Engineer: Which surface of the Erf-like ssDNA annealing protein does this 76-residue minibinder cover?

Target: MDKFRLLEASDIEVKVKQVKQNGAVLLLYKTARTDMDILDETVGSENWTNDYREIKGNLYCGIAIREGDAWTWKWDCGIESREDGEGNEKKGEASDAFKRAGFRWGIGRELYTAPFIWVPSEKMNILESNGKFRTFDTFSVEKIAYGDNRRISGLSILNNRTGKRAFVWAMS

Starting binder: LSFEEMMSDAQELYDKYMNGEISGEELGREFTRHHKYYDEESDDYDWFLDSFTEEQKKEYDELFDKIPAIILKAQQ

In silico complex, binder last:
């Protein structure tokens, strides 16, 4: 079902994970704002709504879409954020639940077709402290292309500090 | 979420590749999904990894160096 448009480069956040001496793994994510924008443009702001429900200490978000006189609800559970005591654990959990409900409707499922993304240390700045590695570099999707069945077929990512490509890939 | 579950899931992907059940390209996609799943379910994947014992980290490093080497070759 292709009700919802494919994500554009600007809809995607790039997160840096598992920083090592020789490079890092990148993961692609969408935001809840992206989901709201796509819902608005696809069905109209008056034709979708959301709600929250706590079940056994877990926060669930439902997104409903109206077709005719009927509303269809799809629900998913958020994960409580592991942050300091001043963190926004409940807000993070609510945002996560909303994004997961959006995935149940099919918004952004193409992100799960991404290739493995590795950026070698030559293309980023990696700092070491006490045997642990980190970076302050951030990354952005430059271009994203799609093939059959909404599968990612090409991807380029910029290092925001250097303005240069850190990763380029195309499906063979 | 547990160390044992995470390692078992990754080992299964590796075994499928070695048995010819999936291609290197498929392994890359599934391994990326594995990372996303544990990042999302733990909320902080790096913190989750930091909670492991030193012996567990050694076991993790051995497998998680082996699988990416295969994938990166396949993605060239």
């Amino acid at each position: 079902m292709d009700k919802f448009r494919l994500l554009e480069a600007s809809d995607i956040e790039v997160k840096v994970k598992q920083v090592k001496q020789n490079g890092a793994v990148l993961l692609l994510y969408k935001t809840a704002r992206t989901d709201m924008d796509i819902l608005d443009e696809t069905v109209g702001s008056e034709n979708w709504t959301n709600d929250y429900r706590e079940i056994k200490g877990n926060l669930y978000c439902g997104i409903a879409i109206r077709e005719g006189d009927a509303w269809t609800w799809k629900w998913d559970c958020g994960i409580e954020s592991r942050e300091d005591g001043e963190g926004n654990e409940k807000k993070g959990e609510a945002s996560d639940a909303f994004k997961r409900a959006g995935f149940r409707w099919g918004i952004g499922r193409e992100l799960y077709t991404a290739p493995f993304i590795w950026v070698p240390s030559e293309k980023m700045n990696i700092l070491e402290s006490n045997g642990k590695f980190r970076t302050f570099d951030t990354f952005s999707v430059e271009k994203i292309a799609y093939g059959d069945n909404r599968r990612i077929s090409g991807l380029s990512i910029l290092n925001n500090r250097t303005g240069k490509r850190a990763f380029v890939w195309a499906m063979s | 979420l547990s160390f044992e579950e995470m390692m078992s899931d990754a080992q299964e992907l590796y075994d499928k590749y070695m048995n010819g059940e999936i291609s290197g390209e498929e392994l890359g996609r599934e391994f990326t999904r594995h990372h996303k799943y544990y990042d999302e379910e733990s909320d902080d994947y790096d913190w989750f990894l930091d909670s492991f014992t030193e012996e567990q980290k050694k076991e993790y490093d051995e497998l998680f160096d082996k699988i990416p080497a295969i994938i990166l070759k396949a993605q060239q």

Analyst: It covers the target's strand residues K17, L27 and Y29, the stretch from Y112 to W118, and a loop around R82. Binder helix 2 supplies most contacts, with helix 4 resting against target F116. All structures and outcomes here are computed, not measured.

Engineer: In round one, would K36I with Y45Q strengthen the grip?

Analyst: No, the predicted grip weakens, so the start remains the running best. Binder K36 lies against target L27 and Y112 and hydrogen-bonds to the L28 backbone, whereas isoleucine meets target K17 and V25. Binder Q45 loses the tyrosine's hydrogen bond to target Q18, and the pose shifts. Either substitution could be responsible.

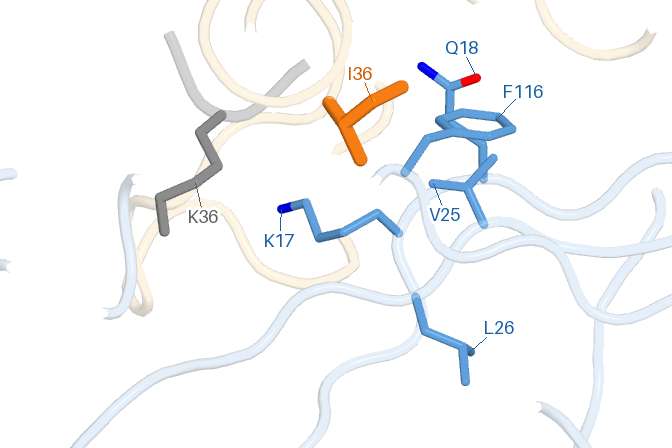
K36I, with the old binder overlaid on the new pose, shows the old side chain in gray, the new in orange, and target residues including K17 and V25 in blue. Here and below, any dashes link polar atoms that lie close in one sampled model; only those that persist from model to model count as bonds in the text.

Engineer: Sort E40H with D50E: stronger binder, weaker binder or no change?

Analyst: A far weaker binder, by prediction. Binder E40 normally hydrogen-bonds to target Y112, and binder D50 forms a salt bridge with target K132. The variant cannot be placed reliably, so its contacts offer no explanation.

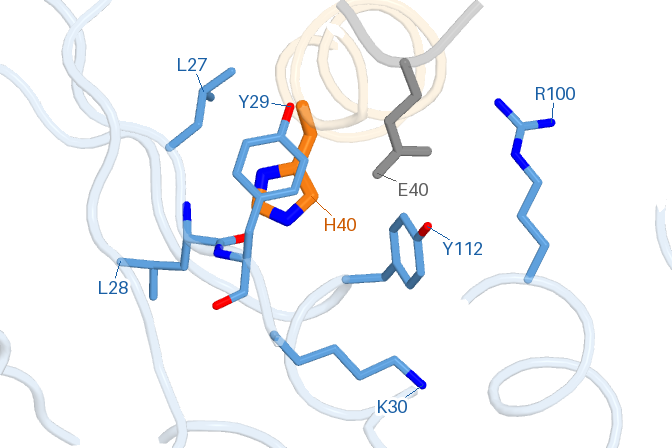
E40H is overlaid on the earlier pose beside target Y29, R100 and Y112.

Engineer: Is K36F with D39Q favourable for binding?

Analyst: Neutral, as modelled, so neither is kept. The phenylalanine lies against target Q18, V25 and L27 without the lysine's hydrogen bond, and binder Q39 gives up the salt bridge to target K17. New contacts, including binder E25 against target M171, may compensate.

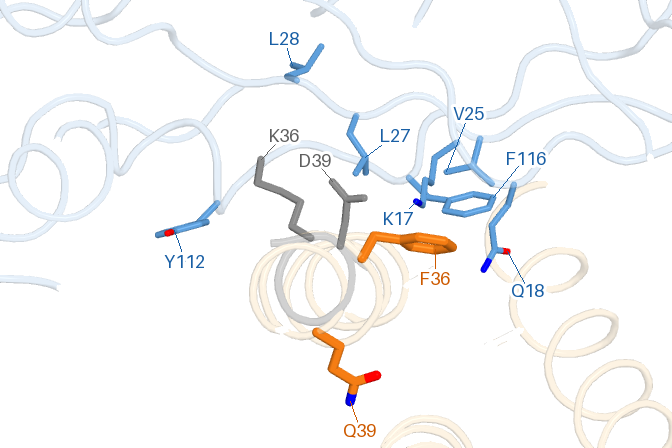
K36F and D39Q appear with target K17, Q18, V25 and L27.

Engineer: Would T32Y tighten the hold?

Analyst: Yes, predicted binding strengthens greatly, making this the running best. The threonine in helix 2 hydrogen-bonds to the backbone of target P115 and F116. Tyrosine spreads across target L27, A114, P115 and F116 and hydrogen-bonds to the L28 backbone. Its ring probably fills a nonpolar patch while carrying a hydroxyl to a more distant partner.

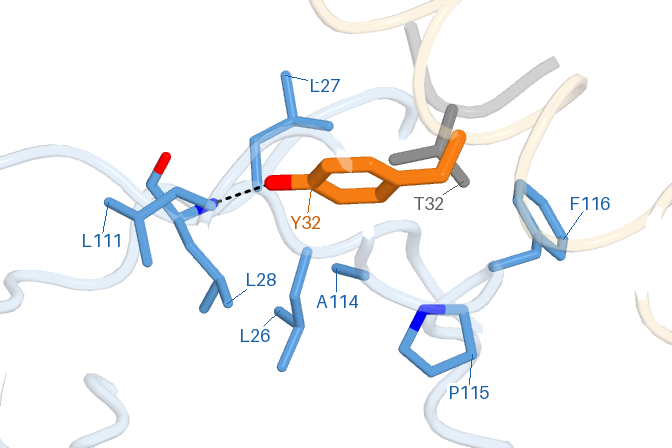
T32Y is shown among target L27, L28, A114, P115 and F116.

Engineer: Where do H35L and L49I fall together: stronger, weaker or unchanged?

Analyst: Stronger in the prediction, and both join Y32 in the running best. Binder residue 35 touches target F116 before and after, but leucine may suit that aromatic surface better than the more polar histidine. Binder I49, in helix 3, loses the leucine's contact with target Q18. Neither substitution can be credited alone.

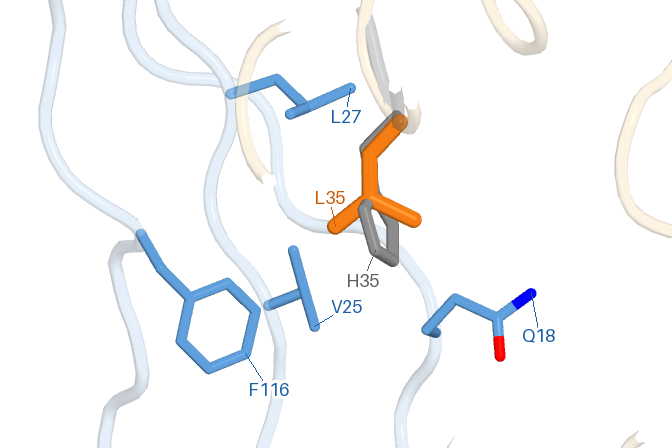
H35L sits near target V25, L27 and F116.

Engineer: Is L72I a favourable change?

Analyst: Neither favourable nor harmful, as computed, so leucine stays. Both side chains reach from helix 4 to target F116 and W118, which apparently accept either branched hydrocarbon.

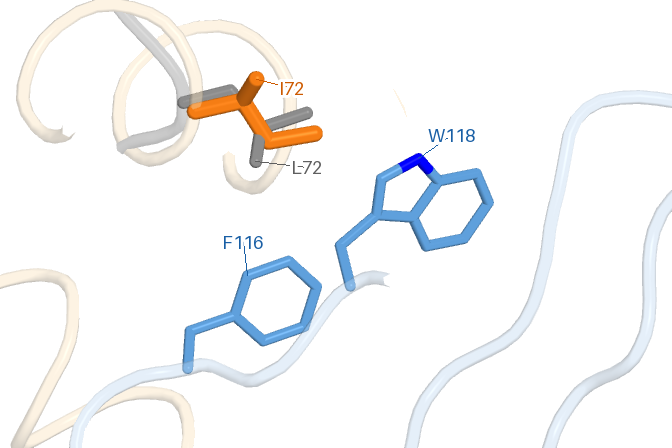
L72I faces target F116 and W118.

Engineer: Would Q56E improve the grip?

Analyst: No, predicted binding stays roughly where it was, and the running best stands. Neither side chain at this helix 4 position keeps contact with the target, so the added charge has no evident partner there.

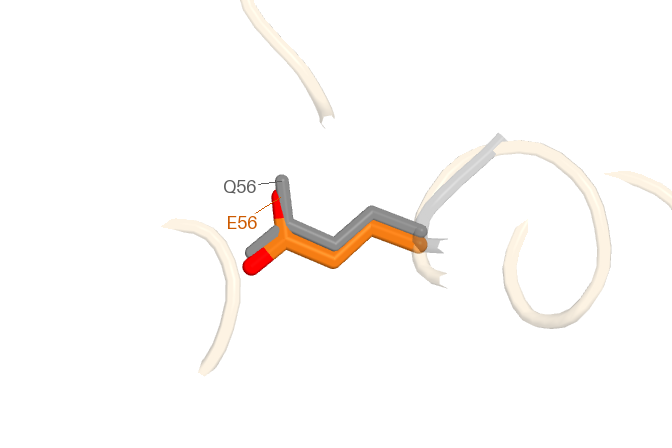
Q56E has no target residue near enough to draw.

Engineer: Which bin takes G28L: stronger, weaker or no change?

Analyst: Much weaker, as modelled, so glycine stays. The backbone hydrogen bond to target F116 survives, and leucine adds contact with target P115. However, binder E25 loses a hydrogen bond to target S172, and binder D39 no longer rests against target K17. Bulk where the backbones approach so closely probably disturbs the seating of helix 2.

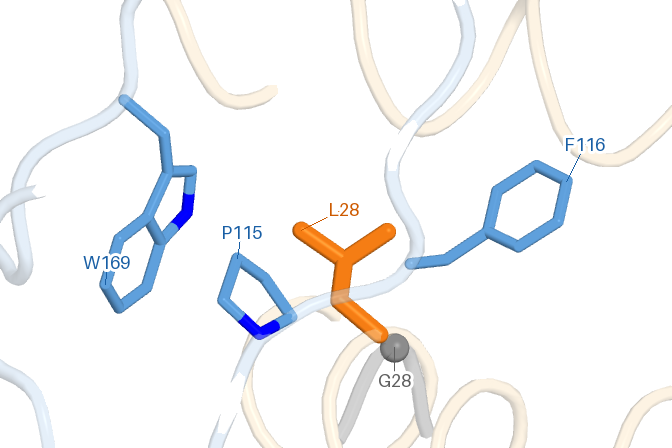
G28L is drawn with target P115, F116 and W169.

Engineer: Could you say whether Y32T with W47E is favourable?

Analyst: Unfavourable, by prediction, and the pair is dropped. Threonine recovers its hydrogen bonds to the target backbone but loses the ring's broad packing. In helix 3, glutamate loses the tryptophan's contact with target R82. Round four suggests that removing the tyrosine contributes.

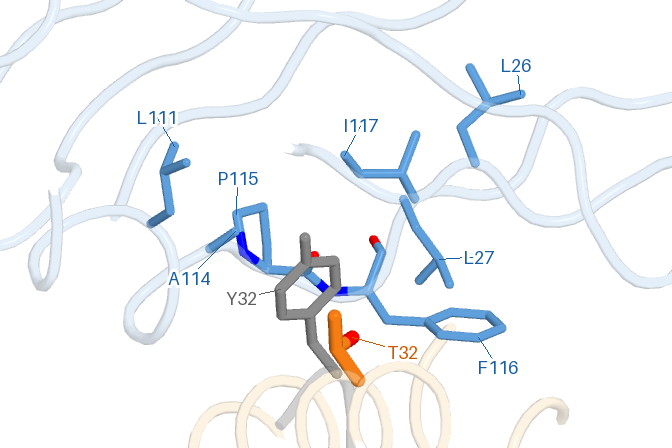
Y32T lies beside target L27, A114, P115 and F116.

Engineer: Would D43P strengthen binding?

Analyst: No, expected binding is about the same, so it is not carried forward. This binder loop residue trades a backbone hydrogen bond with target R82 for packing against target I79, plausibly an even exchange.

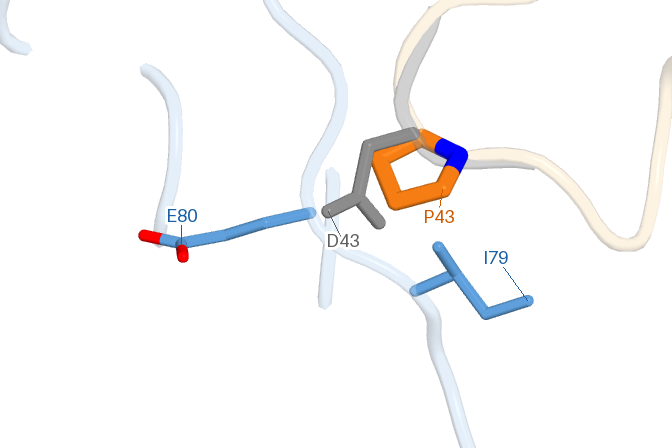
D43P appears next to target I79 and E80.

Engineer: How would you sort D39Y with Y45T?

Analyst: As a far weaker predicted binder, leaving the running best unchanged. Binder Y39 still touches target K17 and L27 and gains a hydrogen bond to target Q18. But it forfeits the aspartate's salt bridge to target K17 and hydrogen bond to target Y29. Binder T45 loses contact with target Q18, and binder E25 loses its hold around target W169. The missing charge alone may not explain this, since the pair containing D39Q is neutral.

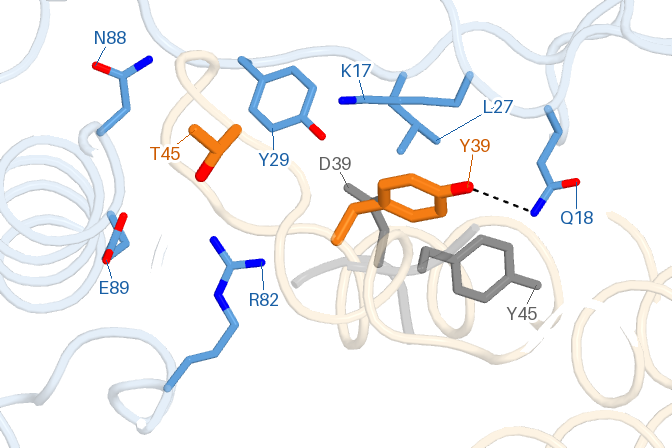
D39Y and Y45T are shown with target K17, Q18, L27 and Y29.

Engineer: Does Y32A with Y60V favour binding?

Analyst: No, it is predicted to be strongly unfavourable, and neither stays. Of the tyrosine's contacts at binder position 32, alanine keeps only target F116, and binder G28 loses its backbone hydrogen bond. Valine removes just a glancing contact with target Q18, so position 32 is the likelier cause, though it is not isolated.

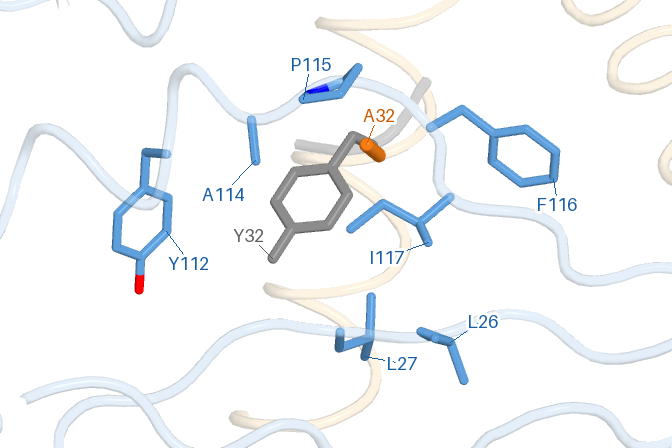
Y32A is set against target L27, A114, P115 and F116.

Engineer: Would E41V with W47E give a firmer grip?

Analyst: No, the modelled grip hardly changes, and the running best stands. Valine exchanges a salt bridge with target R100 for faint contact with target I79 and R100. Meanwhile, glutamate replaces the tryptophan's packing against target R82 with a salt bridge. One charge pair may offset the other.

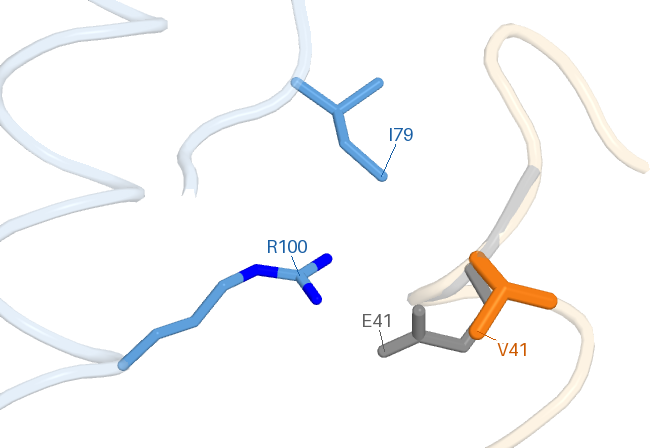
E41V is drawn beside target I79 and R100.

Engineer: Stronger, weaker or no change for E12A with D43G?

Analyst: Stronger, as computed, and both enter the running best. Binder G43 keeps the backbone hydrogen bond to target R82 and adds one to target S81, while binder D44 gains a salt bridge with target K17. Glycine's flexibility may let the loop settle. Binder position 12, in helix 1, has no lasting target contact either way, although an indirect contribution remains possible.

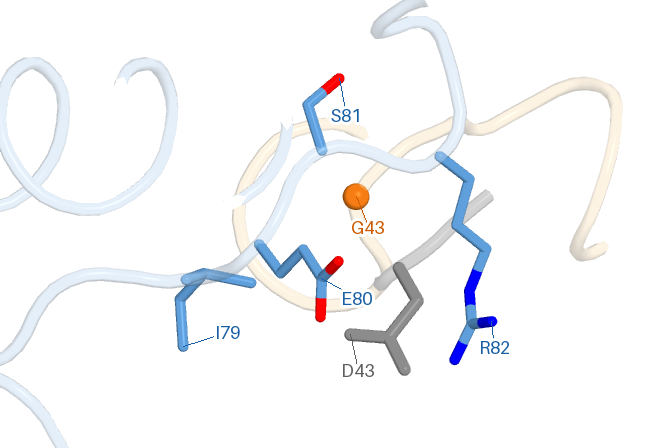
D43G lies along target I79, E80, S81 and R82.

Engineer: Is Y32D with G43W favourable?

Analyst: No, the prediction is strongly unfavourable, and both are dropped. Aspartate touches only target A114 and P115, putting a charge against a largely nonpolar patch. Tryptophan rests on target E80 and S81 but loses the glycine's backbone hydrogen bonds. Either could be costly.

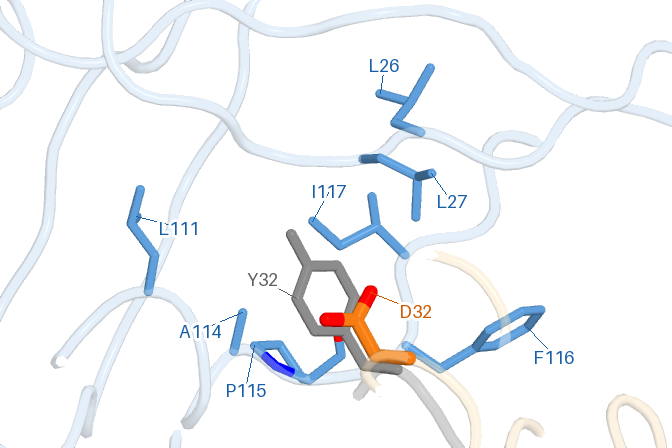
Y32D appears among target L27, A114, P115 and F116.

Engineer: Which design ranks best overall?

Analyst: The one carrying E12A, T32Y, H35L, D43G and L49I. It is predicted to bind far better than the start, with a confidently modelled interface.

Its sequence: LSFEEMMSDAQALYDKYMNGEISGEELGREFYRHLKYYDEESGDYDWFIDSFTEEQKKEYDELFDKIPAIILKAQQ

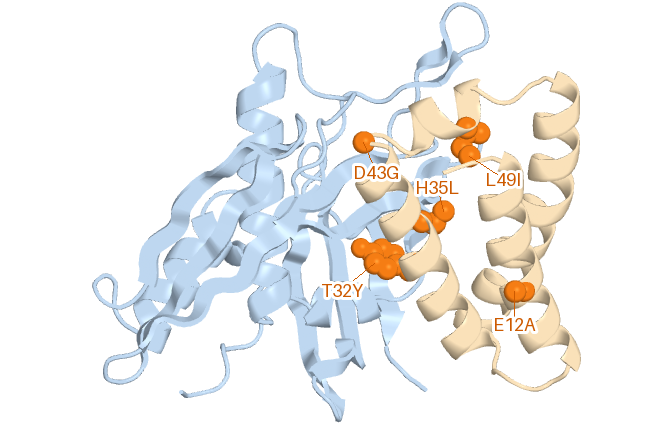
The final complex shows the target in pale blue, the binder in pale orange, and side chains differing from the start as orange spheres.

Engineer: What does this target want from a binder?

Analyst: Most clearly, the predictions favour tyrosine at binder position 32, spanning the nonpolar patch and hydrogen-bonding to the target's L28 backbone, and glycine at 28, where the backbones meet. They favour nonpolar side chains around target F116, supplied by binder F31, L35, P68, I71 and either leucine or isoleucine at 72. Glycine at binder position 43 also looks useful, though that evidence, like that for L35, comes from paired substitutions.

Binder E25, K36, D39 and E40 provide the surrounding polar contacts, and binder Y45 covers target Q18, but their individual worth is unresolved. The predictions argue against bulk at binder position 28, small or charged replacements at 32, and losing polar contacts without compensation.